Student: The target is transducin (beta)-like 1 X-linked receptor 1b, or possibly one domain of it: MSISSDEVNFLVYRYLQESGFSHSAFTFGIESHISQSNINGALVPPAALISIIQKGLQYVEAEVSINEDGTLFDGRPIESLSLIDAVMPDVVQTRQQAYRDKLAQQQAAAGSGSGTVPQGSTKNGEGAANGEENGSHALANHHSEMMEVDRDVEIPQSKAMVLRGHESEVFICAWNPVNDLLASGSGDSTARIWNLSENSTGGSTQLVLRHCIREGGQDVPSNKDVTSLDWNSEGTLLATGSYDGFARIWTKDGNLASTLGQHKGPIFALKWNKKGNFILSAGVDKTTIIWDAHTGEAKQQFPFHSAPALDVDWQSNNTFASCSTDMCIHVCKLSQDRPWLLRQVCPHLEYSGLGSYFQIINHPTLTLIDNNHYFTAFL

The starting minibinder is: SIEENLMMFTRWVIQQAEEFLAKRDDPEVRKLLEEVRKLVAEGKVYEASRLAWRLYKLIKRRQ

Structure prediction before any mutation:
């Protein structure tokens, strides 16, 4: 296939015009002799340069999905591939290594109470376009299948602590950001807070956070899974989400501080904002809710998904993203009087979570001409 | 209704598990998928969705 400089120059010229770089477009048009090109600009659609670049990025992401031996590398990136990373000469190796590092990190966190440190302390894995930041943890790893990365790291049984107490599957763990406390949530309808301070004589102490509902004037076990939990940034409060439809706020000492009931159906995820004044939850009822953490009252409910909401994450103290089985990601903002949807991204096939919020909002089905204040398309 | 929403989630997870198994054989994922399918066939919507949640978490962990 061949590419002419006239064609490239025309696409660049159009990009400059369409992006509002009028002085640059004028100068480039003169220097490139755009008026002398044989290209019929009326036939060139808007954003043609961006469209070709996006297809090139999709091609590189497909390349990253194939190992050197031709087998599929089923490691959808935890973070979307940035354009700058995509042009790097070793992008395939770098991305596959970053994925293996992330998988090893996740496998360590899933160590089922063996005392292996959960990965909750690795909060600065921001959406850097390049995966080397994540890959620095396991630079020497050889090519291996994702399911076997943990087999390259052996931890003697004598160096592991087993945290016993849960009577069913443990779905989630989180380290307290300040204290040596570990929170866990389980299908036994409990969360537990484990004190792992060195004064333990061969074990840990645990606080059992029994999730109860009221039936007939009595508190009874909910018998529903604890699906999610999160510590506030100060480490003083733990929020839990349950299949019983209640979110709850607990003190680090194991006391129930608040019960947050408005979701109609299971809660799948929740998160404190950085400031710690709000909690955001995602429910089967197709909504996300911001809760005022001090009052326990629902501040705003966001009804924009057409299917159950699966996960949430804060971009700022007042702006968040949510994803859903409707295969869409919504960006929403807390407002003074009504819920407000800023952006919707609906990738067709590939992503099921919030692995890269930034990459998702740049998905090709949205306008990348970033008037950074358009907010309203889907109210 | 809540039951409709739970089934939407459950069916979505079944599809995710099928796509996962098409790329990589995993006996534990396969076993959970069959149990979810059984509960769906029996009309046990809540139980199916609870097991689907566990299946989804397993798949995310194994990716």
């Amino acid at each position: 296939m061949s590419i002419s400089s006239d064609e490239v120059n025309f696409l660049v010229y159009r990009y400059l015009q369409e992006s509002g770089f009028s002085h640059s477009a004028f100068t480039f048009g003169i220097e490139s002799h755009i008026s002398q090109s044989n290209i019929n600009g009326a036939l060139v659609p808007p954003a043609a340069l961006i469209s070709i670049i996006q297809k090139g990025l999709q091609y590189v992401e497909a390349e990253v999905s194939i190992n050197e031996d031709g087998t599929l590398f089923d490691g959808r990136p935890i973070e979307s591939l940035s354009l700058i990373d995509a042009v790097m000469p070793d992008v395939v190796q770098t991305r596959q290594q970053a994925y293996r590092d992330k998988l090893a990190q996740q496998q360590a966190a899933a160590g089922s109470g063996s005392g292996t440190v959960p990965q909750g302390s690795t909060k600065n894995g921001e959406g850097a376009a390049n995966g080397e930041e994540n890959g620095s943890h396991a630079l020497a790893n050889h090519h291996s299948e994702m399911m076997e990365v943990d087999r390259d790291v052996e931890i003697p049984q004598s160096k592991a602590m087993v945290l016993r107490g849960h009577e069913s599957e443990v779905f989630i763990c989180a380290w307290n950001p300040v204290n040596d406390l570990l929170a866990s949530g389980s299908g036994d309808s409990t969360a537990r807070i484990w004190n792992l301070s060195e004064n333990s004589t061969g074990g840990s102490t645990q606080l059992v956070l029994r999730h109860c509902i009221r039936e007939g004037g009595q508190d009874v076990p909910s018998n529903k899974d604890v699906t999610s939990l999160d510590w506030n940034s100060e480490g003083t409060l733990l929020a839990t989400g349950s299949y019983d439809g209640f979110a709850r706020i607990w003190t680090k000492d194991g006391n129930l501080a608040s019960t947050l009931g408005q979701h109609k159906g299971p809660i799948f995820a929740l998160k404190w904002n950085k400031k710690g004044n709000f909690i955001l939850s995602a429910g089967v009822d197709k909504t996300t809710i911001i809760w005022d953490a001090h009052t326990g009252e629902a501040k705003q409910q966001f009804p924009f998904h057409s299917a159950p909401a699966l996960d949430v994450d804060w971009q700022s103290n007042n702006t968040f993203a949510s994803c859903s089985t409707d295969m869409c990601i919504h960006v929403c903002k807390l407002s003074q009087d009504r819920p407000w949807l800023l952006r919707q991204v609906c990738p067709h096939l590939e992503y099921s979570g919030l692995g890269s919020y930034f990459q998702i909002i740049n998905h090709p089905t949205l306008t990348l001409i970033d008037n950074n204040h358009y907010f309203t398309a889907f109210l | 209704s809540i039951e409709e929403n739970l089934m939407m989630f459950t069916r979505w997870v079944i599809q995710q598990a099928e796509e996962f198994l098409a790329k990589r054989d995993d006996p534990e994922v396969r076993k959970l998928l069959e149990e979810v399918r059984k509960l769906v066939a029996e009309g046990k919507v809540y139980e199916a969705s609870r097991l689907a949640w566990r299946l989804y978490k397993l798949i995310k962990r194994r990716q």

Where does it sit?

Tutor: Its first and third helices cover target strands and loops bearing Phe171, Tyr243, Phe268 and Leu310, along with the acidic Asp225. All structures and effects on binding here come from computation, not measurement.

Student: What do the binder changes Lys60Leu and Arg61Ala do in helix 3? Lys60 grazes target Ser352, and Arg61 has no lasting partner.

Tutor: Predicted affinity is essentially unchanged, so the parent sequence stays. Leu60 only brushes target Asn362 and Ala61 remains free, suggesting that both are peripheral.

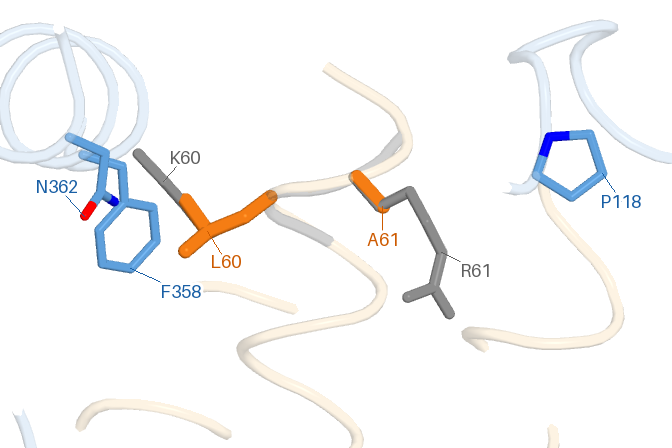
Lys60Leu and Arg61Ala near target Pro118, Phe358 and Asn362, with old side chains gray, new ones orange and target residues blue. Each close-up shows one of several predicted models, with close polar atoms joined by dashes; the discussion ignores those that don't recur across predictions.

Student: And Gln15Arg, in helix 1? The glutamine makes no stable target contact.

Tutor: It is computed to be strongly unfavorable, and the binder can no longer be placed reliably. The contacts don't explain why.

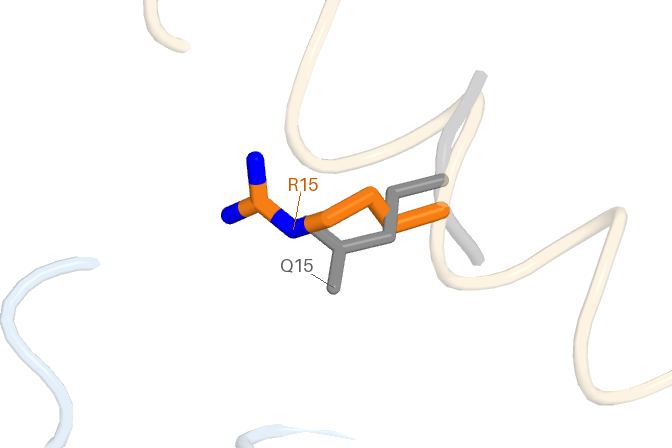
Gln15Arg, with no target residue near enough to show.

Student: What about Asp26Arg with Ser49Lys? Asp26 lies in a loop without a target partner, while Ser49, in helix 3, hydrogen-bonds to target Tyr243 through backbone and side chain.

Tutor: Predicted affinity decreases sharply, and no dependable binding arrangement emerges. Lysine may be too long for the serine's place, though Asp26Arg could also contribute.

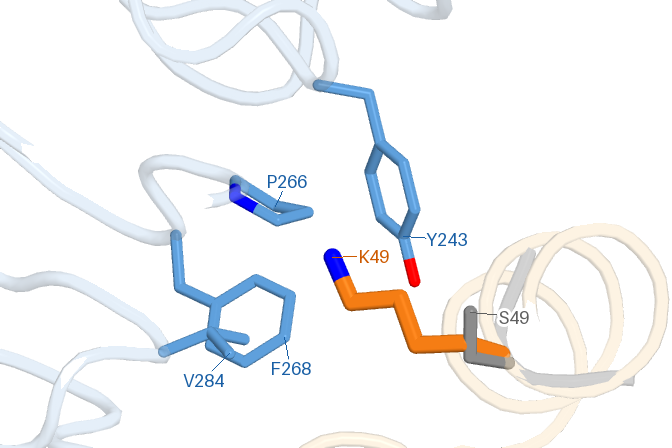
Ser49Lys overlaid on the parent's pose, with target Tyr243, Pro266, Phe268 and Val284.

Student: Suppose Ile2Glu accompanies Lys60Leu. Ile2, early in helix 1, rests against target Lys264 and Gly265, and Lys60 skims target Ser352.

Tutor: This variant is superior by the score and becomes the parent sequence. The binder shifts: Glu2 touches target Gly265, Leu60 meets target Asn362, and binder Asn5 loses its hydrogen bond to the backbone of target Val284. Glutamate may suit the positive surroundings of Lys264, but no salt bridge appears, and neither change is tested alone.

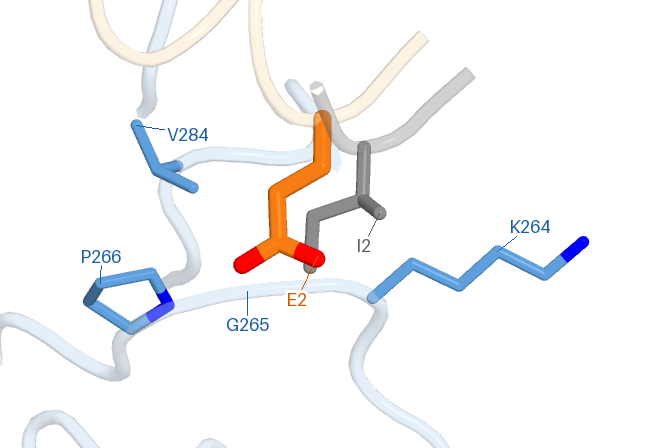
Ile2Glu beside target Lys264, Gly265, Pro266 and Val284.

Student: How do Ser49Asp and Arg61Lys fare? Ser49 still bonds to target Tyr243, and Arg61 is unengaged.

Tutor: The pair is inferior by the score. Asp49 keeps those hydrogen bonds and Lys61 stays free, but binder Tyr46 loses its packing against target Lys224 and Tyr243. Perhaps the larger, charged aspartate disturbs the local fit.

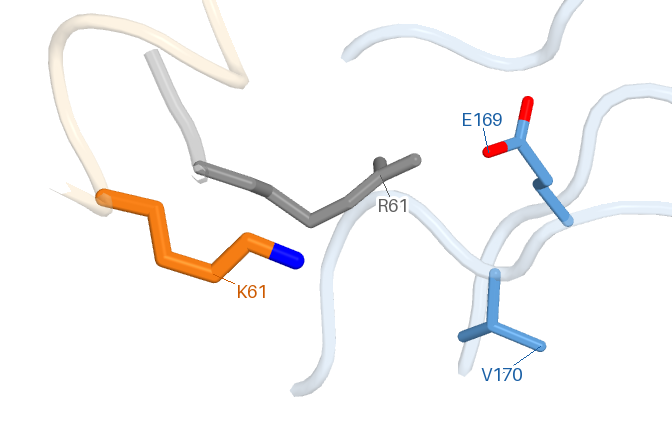
Arg61Lys with target Glu169 and Val170.

Student: What of Tyr46Met? This helix 3 tyrosine lies against target Lys224 and Tyr243 and hydrogen-bonds to the latter's backbone.

Tutor: Predicted affinity increases, and the change is carried forward. Met46 keeps both neighbors without the hydrogen bond, and binder Arg50 now also reaches Lys224. A flexible nonpolar side chain may let the helix settle more snugly.

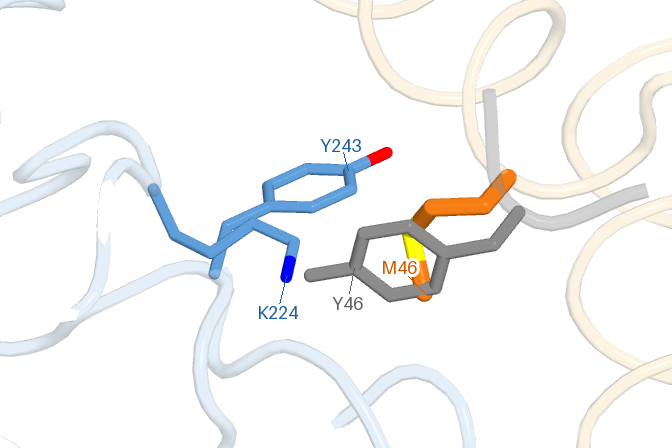
Tyr46Met beside target Lys224 and Tyr243.

Student: And Lys23Arg with Arg24Lys? Lys23, in helix 1, has no regular target contact, while the loop residue Arg24 sits near the similarly charged target Arg151.

Tutor: By the score it is a tie, so neither is kept. Neither new residue engages the target. Position 24 is no longer close to Arg151, so any repulsion there probably matters little.

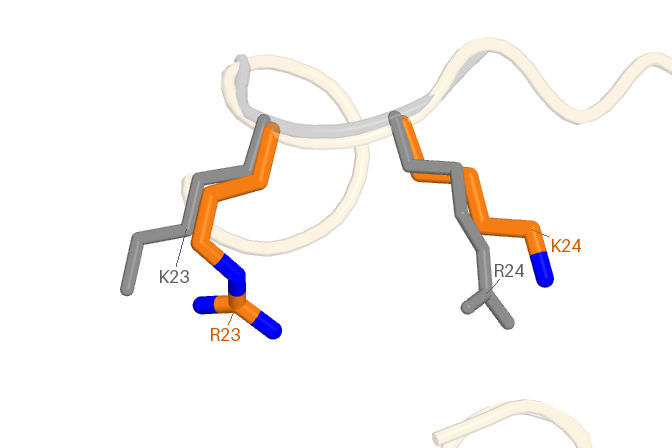
Lys23Arg and Arg24Lys, with no target residue within drawing range.

Student: What happens with Glu2Ala and Gln16Ile in helix 1? Glu2 touches target Gly265, and Gln16 has no consistent partner.

Tutor: They are computed to be unfavorable. Neither replacement holds a target contact, and binder Arg50 slips off target Lys224. Losing the glutamate's contact could be responsible, but Gln16Ile cannot be excluded.

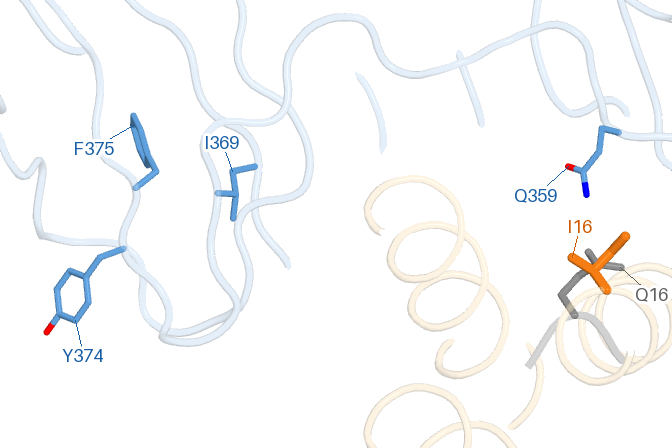
Gln16Ile with target Gln359, Ile369, Tyr374 and Phe375.

Student: Consider Tyr56His and Leu60Ile, in helix 3. Tyr56 just grazes target Leu310, and Leu60 by now lacks a steady partner.

Tutor: Predicted affinity holds roughly level, and the parent sequence stands. Neither His56 nor Ile60 settles against the target, which suggests these positions contribute little directly.

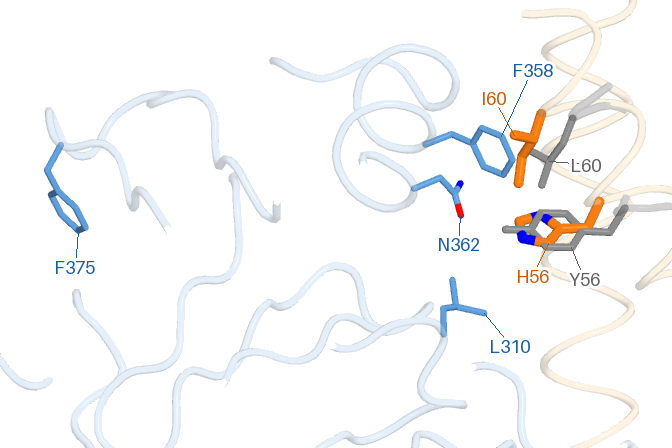
Tyr56His and Leu60Ile with target Leu310, Phe358, Asn362 and Phe375.

Student: What does Ser49Trp do? The serine both nestles against target Tyr243 and hydrogen-bonds to it.

Tutor: The variant is far inferior by the score, with no trustworthy placement on the target. Here the effect belongs to position 49 alone, where a bulky indole ring probably cannot fit.

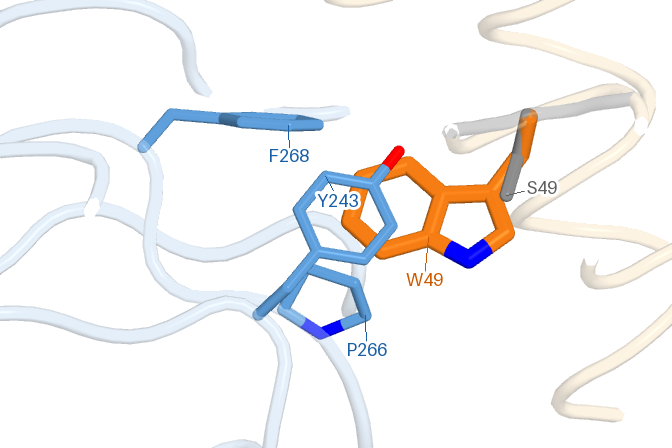
Ser49Trp overlaid on the parent's pose, with target Tyr243, Pro266 and Phe268.

Student: And Glu18Phe, Ser49Leu and Leu60Ile together? Glu18, in helix 1, and Leu60 lack stable contacts, while Ser49 holds target Tyr243.

Tutor: Predicted affinity decreases greatly. Leu49 contacts target Tyr243, Pro266 and Phe268 but loses the hydrogen bonds. Phe18 stays free, and Ile60 brushes target Met147. Although binder Asn5 regains its hydrogen bond, Met46 and Arg50 leave target Lys224, and Arg50 also loses its packing with Tyr243. Leucine may wedge helix 3 out of position, though its effect is not isolated.

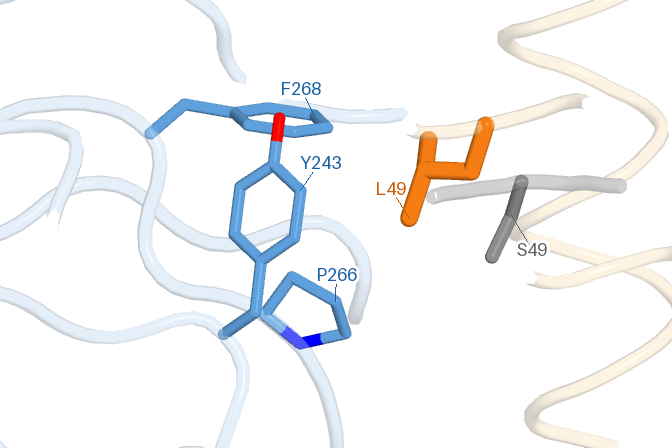
Ser49Leu among target Tyr243, Pro266 and Phe268.

Student: How about Lys23Arg, Tyr56Phe and Arg61Ala? Of the old residues, only Tyr56 reaches the target, lightly touching Leu310.

Tutor: The combination is computed to be favorable, and all three enter the parent sequence. None makes a persistent target contact, and binder Ser49 loses its side-chain hydrogen bond as the pose shifts. The contacts leave this gain unexplained.

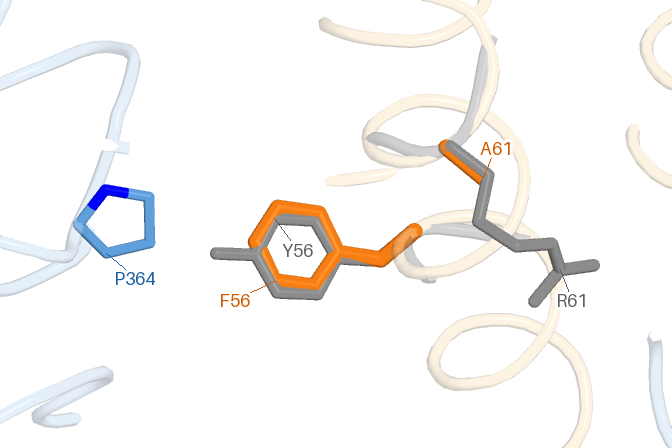
Tyr56Phe and Arg61Ala with target Pro364.

Student: What follows from Glu2His and Trp12Thr in helix 1? Glu2 meets target Gly265, and Trp12 lies across target Leu310 and Thr325.

Tutor: There is a large decrease in predicted affinity. His2 only skims target Lys264 and Gly265, while Thr12 keeps Thr325 but trades Leu310 for target Leu354. Binder Met8 and Phe9 both lose target Pro308, and Met8 also loses target Lys286. Restored hydrogen bonds at binder Asn5 and Ser49, and a contact from Gln16 to Leu354, do not compensate. The large ring plausibly seats helix 1, though Glu2His may share the blame.

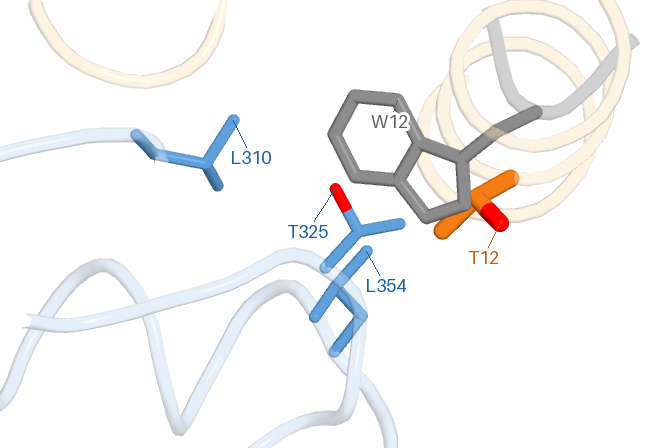
Trp12Thr with target Leu310, Thr325 and Leu354.

Student: Which design is best overall?

Tutor: The one carrying Ile2Glu, Lys23Arg, Tyr46Met, Tyr56Phe, Lys60Leu and Arg61Ala. It is far superior to the start by the score, with a confidently modelled interface: SEEENLMMFTRWVIQQAEEFLARRDDPEVRKLLEEVRKLVAEGKVMEASRLAWRLFKLILARQ

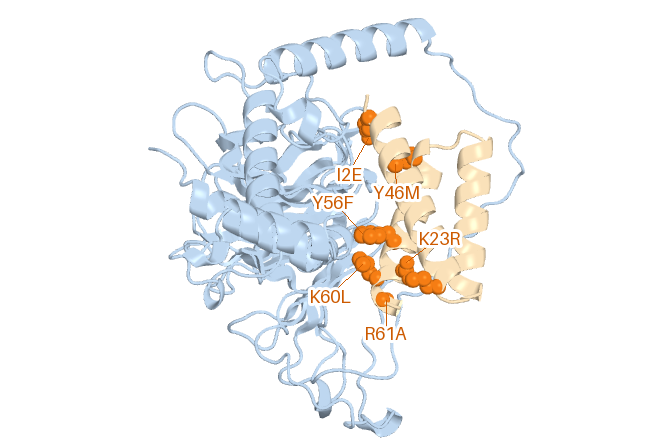
The final complex, with the target pale blue, the binder pale orange and side chains that differ from the start as orange spheres.

Student: So what does this target want from a binder?

Tutor: The predictions favor a nonpolar face with polar edges. On helix 1, Leu6, Met8, Phe9 and Trp12 cover the target's Pro266, Val284, Pro308 and Leu310 patch, with Glu2 beside target Gly265. On helix 3, Trp53 meets target Phe171, Tyr243 and Phe268. Arg50 and Arg54 form salt bridges with target Asp225, and Arg54 also pairs with target Glu169. Of these binder positions, only 2 and 12 are varied, so the case for the others rests on modelled contacts.

Beside target Tyr243, the predictions prefer flexible methionine to tyrosine at binder position 46, and a small serine at 49. They argue against larger residues at 49, against arginine at 15 and, less cleanly, against giving up Glu2 or the large aromatic ring at 12.